The target is the flagellar secretion chaperone FliS from an unclassified Candidatus Riflebacteria bacterium, possibly one domain of it, and the starting design is an 87-residue minibinder.

Target sequence: MNNPYNQKAAYRKTQVETASPEALILMLYDGALRFIGQAEIAFEEKNIEQISNLLLRIQAIFAELMTALDKEKGGEIAVNLERLYVFFLEKLGDANIKKDVAPLLEIKPLIQNLRNTWEMAMQRHQNSAPAAPPRPRLNVAV

Starting design: SMTLKEMKARQKRKLKLLERLHKEAVREAKLVGNKSALRFLKLLKPFIKSVKKFAKESDDDDGFETAFEAALMMLKTLIKMAKKKRQ

Structure prediction before any mutation:
């Protein structure tokens, strides 16, 4: 399959040698939420350049999350999740064009809930599955 | 511990809850005139339908629970936001 995203994802996994795919998704969500907090401050300060820079970074993170979706494995759920990410991209664009924090504040709690859902799923998996023989974490720090 | 039949019955009850909450969220968003929330809820409906299809076609309960929790939390948030806006 000649998907440039798959090559990008493999390259990113190599750079973060200890992160599971689920941990990488959580790291992206946490990065987006950090930039959202910084953008709220930039809106309060009326720092137009910083508002634009931070909103574009948040959009880049959701673009990465869209390319990380495994549509073959996730099927229609992944396709429909992508549509929800497009809605977030639109609201971030609205906030930037209008220099209005309201669209950002509307999507922030939805993004936080999605992040928390991934964390709960990862915690449930760690607590419930009998492990195959463990590999020490030090062996994967190449 | 839980049989496949019991798991599927629980999933069906959870899917009915999502359908009821989606209707409530739409009603609440209409009451406050939140067009942005209504647009999001229109996207969330096919997401919920795909979770229902997953439950019928797969025995992966962890995958179901993850997708269910995502929809549930977003619906609860939208309902809470709409009710807060009326107060």
């Amino acid at each position: 399959m000649n998907n440039p995203y798959n090559q990008k994802a493999a390259y990113r996994k190599t750079q973060v040698e200890t992160a599971s795919p689920e941990a990488l998704i959580l790291m992206l969500y946490d990065g987006a939420l950090r930039f959202i907090g910084q953008a709220e401050i930039a809106f309060e300060e009326k720092n137009i350049e910083q508002i634009s820079n931070l909103l574009l970074r948040i959009q880049a993170i959701f673009a990465e999350l869209m390319t990380a979706l495994d549509k073959e494995k996730g099927g229609e759920i992944a396709v429909n999740l992508e549509r929800l990410y497009v809605f977030f991209l639109e609201k971030l664009g609205d906030a930037n064009i209008k220099k209005d924090v309201a669209p950002l504040l509307e999507i922030k709690p939805l993004i936080q809930n999605l992040r928390n859902t991934w964390e709960m799923a990862m915690q449930r998996h760690q607590n419930s599955a009998p492990a195959a023989p463990p590999r020490p974490r030090l062996n994967v720090a190449v | 511990s839980m049989t496949l039949k019991e798991m599927k019955a629980r999933q069906k009850r959870k899917l009915k809850l999502l359908e009821r909450l989606h209707k409530e969220a739409v009603r609440e968003a209409k009451l406050v005139g939140n067009k942005s929330a209504l647009r999001f809820l229109k996207l969330l409906k096919p997401f919920i339908k795909s979770v229902k299809k997953f439950a019928k076609e797969s025995d992966d309960d962890d995958g179901f629970e993850t997708a269910f929790e995502a929809a549930l939390m977003m619906l609860k948030t939208l309902i809470k936001m709409a009710k807060k806006k009326r107060q």

The binder lays its second and third helices against a helical face of FliS. On helix 2, F40 sits among the target's L84, F87, F88 and L110, and F47 lies against its I77, N80, L81 and L84. On helix 3, M74, T77 and L78 gather around the target's L110. Salt bridges border this hydrophobic patch, joining binder R39, K53 and E69 to target E90, E76 and R124, respectively. All structures here, and all gains, losses and neutral effects, are computational estimates rather than measurements.

## Candidate 1: L43S, E69S, M74L

Binder L43 rests on the target's R83 and F87, E69 pairs with its R124, and M74 touches its L110 and L114. With all three mutated, the design ranks far worse, and no reliable binding pose emerges. Serine probably covers too little of F87, and branched leucine may fit less well than flexible methionine, but the effects cannot be separated.

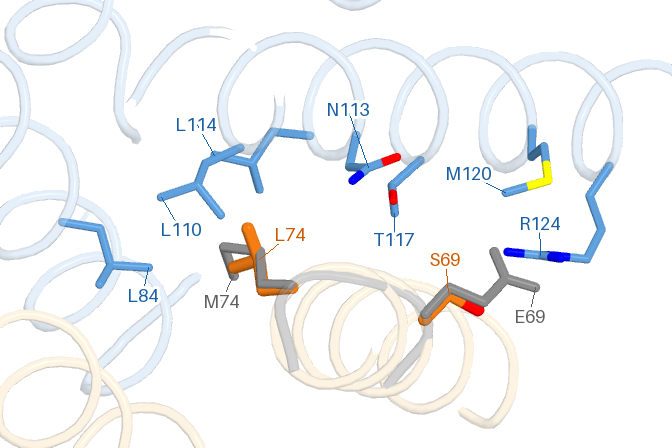
M74L and E69S near target L110, L114 and R124, with old side chains gray, new ones orange and target residues blue. In every panel, a dashed line is a polar contact in that particular model; some don't hold up in repeat predictions, and the text doesn't count them.

## Candidate 2: T66N, E69D, M74Y

On binder helix 3, T66 touches the target's A121, E69 bridges to R124, and M74 lies against L110 and L114. Predicted affinity falls sharply. Yet N66 gains a hydrogen bond to the target's R124, D69 keeps the salt bridge, and Y74 retains both leucine contacts. The contacts do not explain the loss, though a rigid, polar ring may suit the leucine patch poorly.

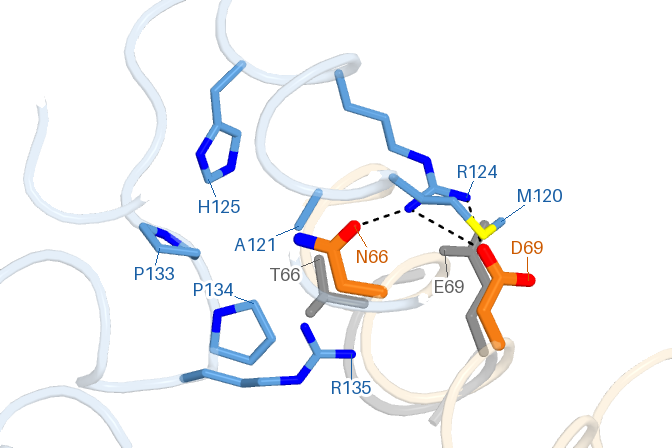
T66N and E69D beside target M120, A121 and R124.

## Candidate 3: P46A, S50I, F54I

The backbone of binder P46 and the side chain of S50 hydrogen-bond to the target's N80, while S50 and F54 both touch its I77. This candidate is predicted to bind much worse. Both bonds to N80 disappear, I54 finds no lasting partner, and binder V51 slips off I77. Bulky isoleucine at position 50 may disturb how this end of helix 2 settles.

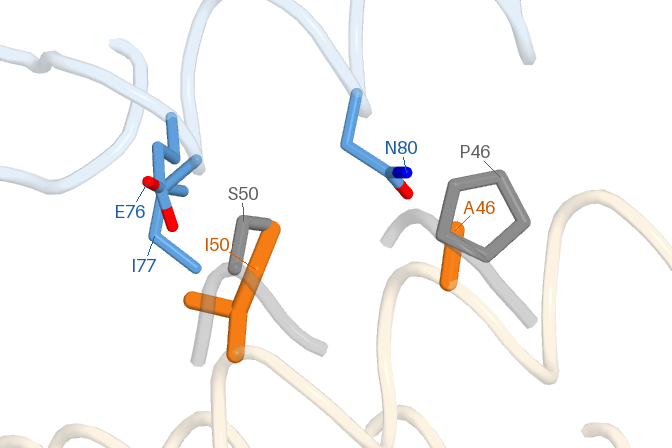
S50I and P46A facing target E76, I77 and N80.

## Candidate 4: F40M, S50N

Binder F40 nestles among the target's L84, F87, F88 and L110, and S50 sits by its E76, I77 and N80. The variant is expected to be a far weaker binder, and its placement on FliS is uncertain. Methionine lacks the flat ring that suits aromatic neighbors, although the larger residue at position 50 could also be responsible.

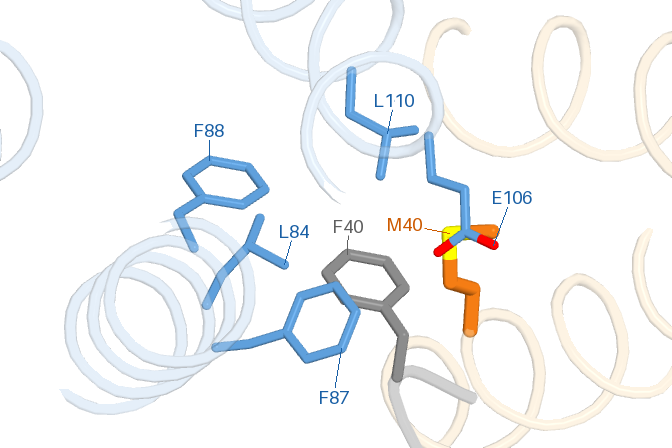
F40M among target L84, F87, F88 and L110.

## Candidate 5: F40L, T66E

Leucine replaces binder F40 in that same pocket, and glutamate replaces T66, which touches the target's A121. The result ranks far below the starting design. L40 reaches only the target's F87, and binder L43 loses its own contact there. E66 gains a salt bridge to the target's R137, but this apparently cannot make up for an underfilled pocket.

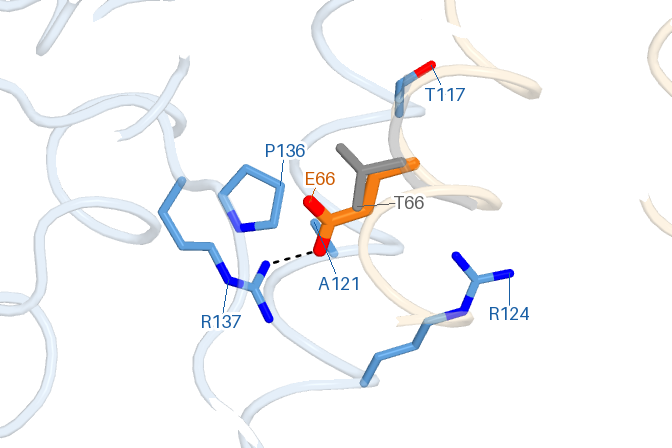
T66E near target A121, R124 and R137.

## Candidate 6: V51S, E65M

Binder V51 leans on the target's I77, whereas E65 only grazes its R124. Predicted affinity drops steeply. S51 now hardly reaches I77, and M65 remains marginal. A polar residue may be a poor neighbor for I77, and a negative charge near R124 is gone, but these small contact changes explain little of so large a loss.

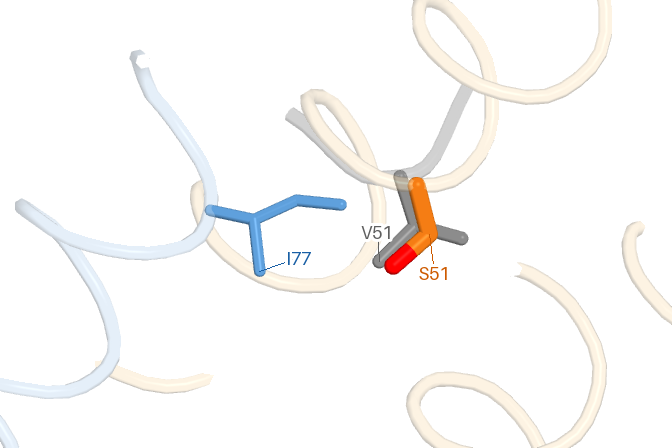
V51S next to target I77.

## Candidate 7: F40L, S50K, V51M

These mutations affect binder F40, in the pocket by the target's F87 and F88, along with S50 and V51, both against its I77. The design is predicted to bind far worse and has no dependable pose. F40L has already been seen to shed pocket contacts, and longer side chains at 50 and 51 may add crowding.

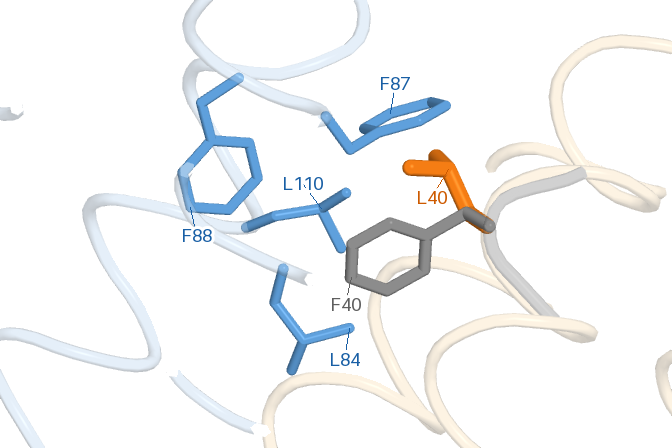
F40L among target L84, F87, F88 and L110, with the variant laid onto the earlier design's pose.

## Candidate 8: F47Y, V51I

Binder F47 spans the target's I77, N80, L81 and L84, and V51 touches I77. The pair ranks better and is carried forward as the best design so far. Y47 keeps I77 and N80, I51 only brushes I77, and binder L43 gains the target's L84, while S50 loses its hydrogen bond to N80. The contacts offer no clear reason for the gain. Both mutations preserve side-chain character, and tyrosine may suit a spot bordered by polar N80.

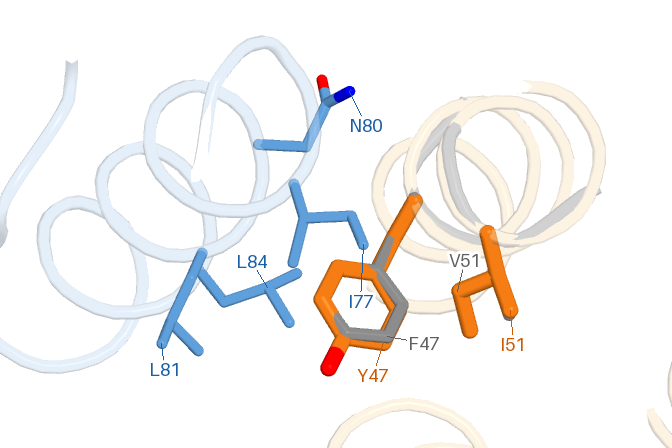
F47Y and V51I against target I77, N80, L81 and L84.

## Candidate 9: R39W, T77N

Binder R39 lies along the target's F87 and pairs with its E90. Binder T77 touches target P109 and L110 and hydrogen-bonds to N113. Against the new best design, predicted affinity falls a long way. W39 keeps F87 but cannot form the salt bridge, and N77 makes only faint contact. Arginine and threonine each offer nonpolar surface plus a polar group, a combination these sites seem to favor.

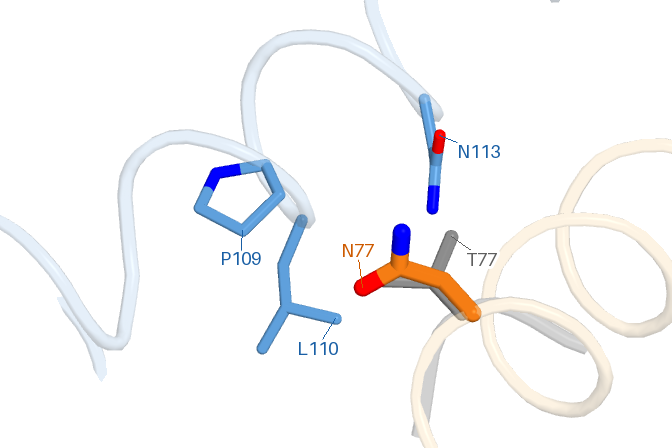
T77N beside target P109, L110 and N113.

## Candidate 10: I51F, T66S, L78D

Binder I51 skims the target's I77, T66 touches A121 and now hydrogen-bonds to R124, and L78 rests on L110. This version ranks much worse, with no trustworthy pose. Aspartate against the hydrophobic L110 is a likely cause, since burying a charge is costly, though the large ring at 51 may contribute.

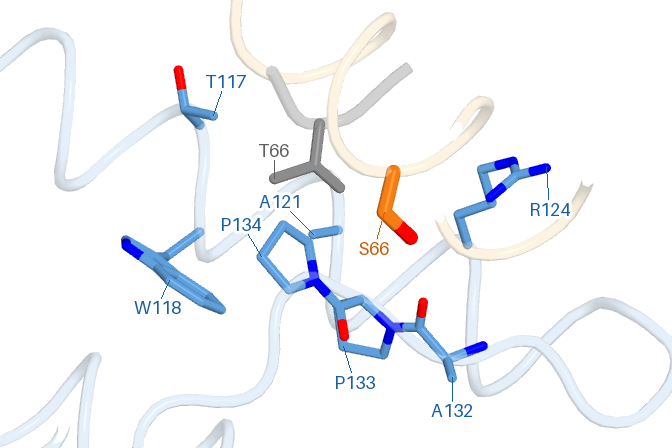
T66S near target T117, A121 and R124.

## Candidate 11: R39Q, L43P, M74K

Binder R39 engages the target's F87 and E90, L43 covers L84 and F87, and M74 meets L110 and L114. A far weaker binder is expected. The pose changes: P43 lands on the target's M66, V86 and L89, and K74 pairs with its E64. A helix-straining proline and a charge in the leucine patch plausibly make the original arrangement unfavorable.

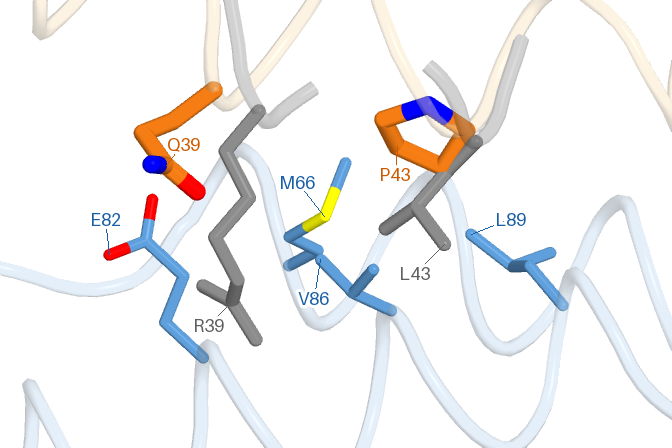
L43P and R39Q near target M66, E82, V86 and L89, with the old binder laid onto the new pose.

## Candidate 12: R39L, S50R, T77E

Binder R39 bridges to the target's E90, S50 sits against E76 and I77, and T77 contacts P109, L110 and N113. Predicted binding is much worse, and the complex cannot be modelled with confidence. The mutations remove a salt-bridge partner and put larger, charged residues at two close contacts, any of which could matter.

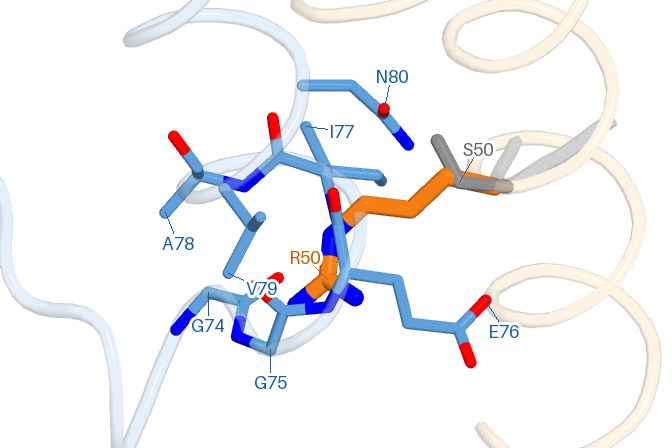
S50R near target E76, I77 and N80, with the variant laid onto the earlier design's pose.

## Candidate 13: I51L, A67L

Binder I51 and A67 each make only glancing contact with the target's I77. The double mutant ranks far worse. L67 now reaches I77, L51 still hardly does, and binder S50 regains its bond to the target's N80, but F54 loses I77. The leucines may displace the aromatic ring, so added bulk need not improve the fit.

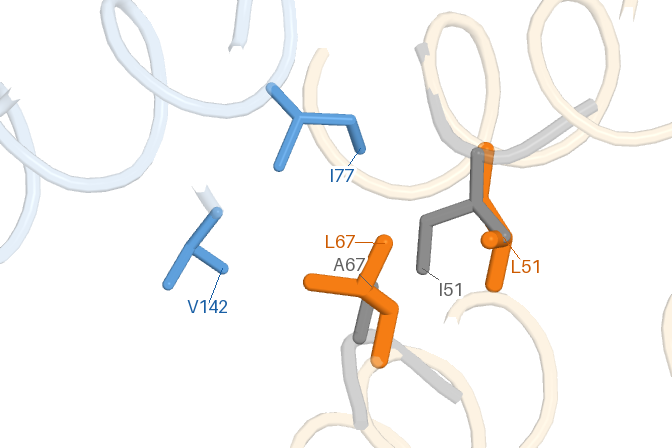
A67L and I51L around target I77.

## Candidate 14: A67P, E69K, M81R

Binder A67 grazes the target's I77, E69 touches M120 and pairs with R124, and M81 lies just within reach of E106 and P109. Predicted affinity rises, and all three mutations join the best design so far. Compact P67 settles against the target's I77, and R81 touches E106 and hydrogen-bonds to its backbone. K69 gives up the salt bridge, so that pairing appears dispensable. Binder M73 also gains the target's T117, while Y47 leaves I77. No single mutation can take the credit.

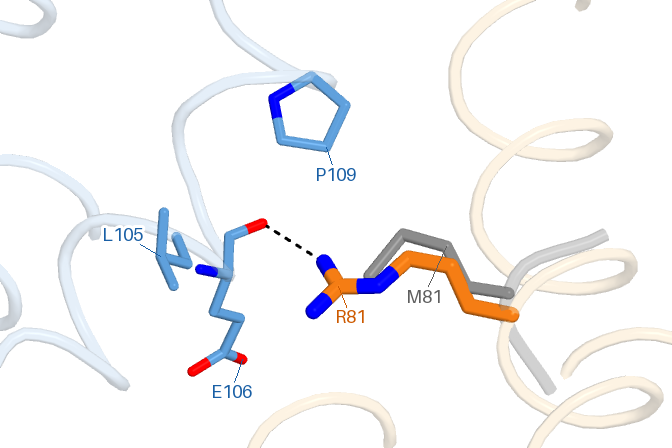
M81R near target L105, E106 and P109.

## Candidate 15: P46G, E65Q, R81M

Binder P46 has a backbone hydrogen bond to the target's N80, E65 touches R124, and R81 bonds to the backbone of E106. The ranking is essentially unchanged, so the mutations are not kept. All three interactions fade, while M81 lies against the target's E106 and P109. These contacts seem optional, which suggests R81 was not the main source of the preceding gain.

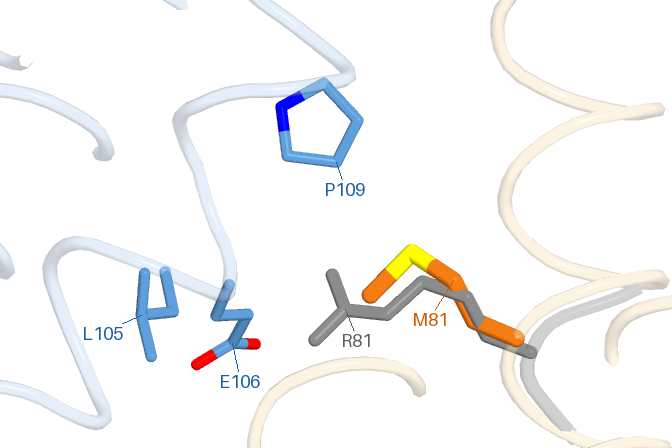
R81M near target L105, E106 and P109.

## Candidate 16: Y47R, S50K

Binder Y47 now covers the target's N80, L81 and L84, and S50 adjoins its E76 and I77. The design is expected to be a much weaker binder, and no convincing pose is found. Arginine probably suits the leucines poorly, and lysine may be too long for position 50 despite the acidic E76 nearby.

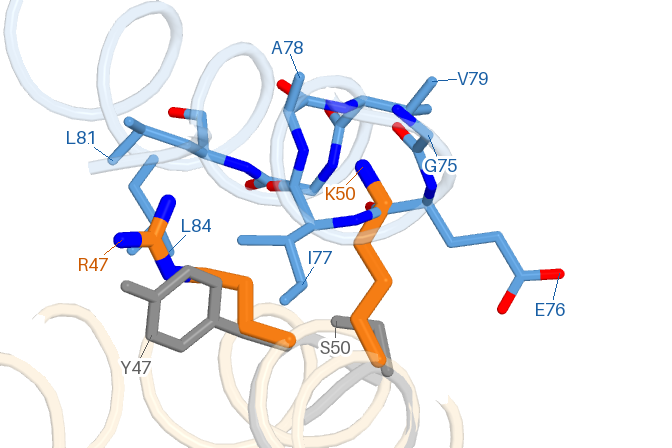
Y47R and S50K near target E76, I77, N80, L81 and L84, with the variant laid onto the earlier design's pose.

## Candidate 17: F54K, R81Q

Binder F54 rests on the target's I77, and R81 contacts its E106. Predicted affinity holds about level, and the best design so far stays. K54 still touches I77, presumably through its hydrocarbon stem, and binder Y47 regains that contact. Q81 only brushes the target. Neither the ring at 54 nor the arginine at 81 looks essential.

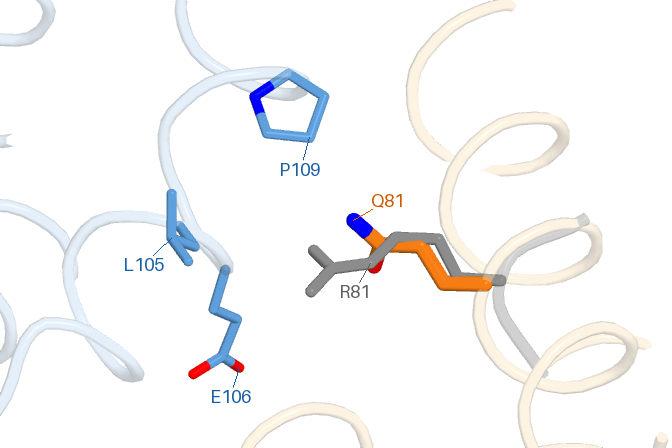
R81Q near target L105, E106 and P109.

## The final design

The best design overall is candidate 14, which carries F47Y, V51I, A67P, E69K and M81R. It ranks far better than the start, and its interface is predicted with confidence.

Final sequence: SMTLKEMKARQKRKLKLLERLHKEAVREAKLVGNKSALRFLKLLKPYIKSIKKFAKESDDDDGFETPFKAALMMLKTLIKRAKKKRQ

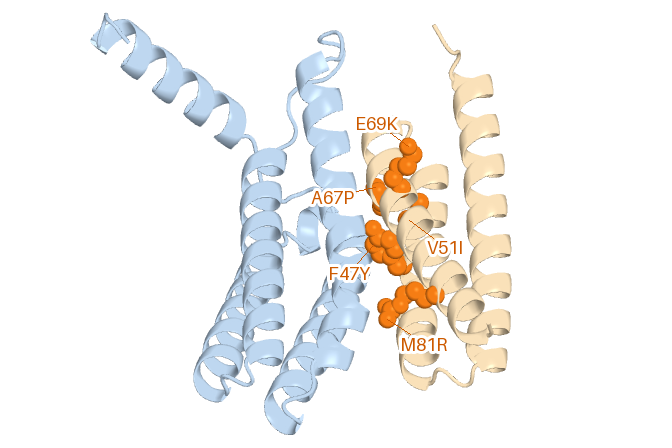
The whole final complex, with the target pale blue, the binder pale orange and side chains that differ from the start as orange spheres.

## What FliS wants from a binder

Every candidate combines mutations, so preferences at single positions are inferences. The predictions favor a hydrophobic core with phenylalanine at binder position 40, facing the target's L84, F87, F88 and L110, and an aromatic residue at 47, over its L81 and L84. Binder L43 beside target F87, and M74 and L78 beside target L110, complete that core. Around the target's I77 they favor modest sizes: serine at binder position 50, valine or isoleucine at 51, and alanine or proline at 67.

At the edges, they favor keeping binder R39 for the target's E90, T77 for its N113, and T66 near its R124. Binder positions 46, 54, 65, 69 and 81 each accept at least one substitution without a predicted loss.

The changes to avoid are shrinking F40, enlarging S50, placing proline at binder position 43, and putting charges against the target's leucines. In these predictions, a new salt bridge or hydrogen bond at the rim does not rescue a design whose core is disturbed.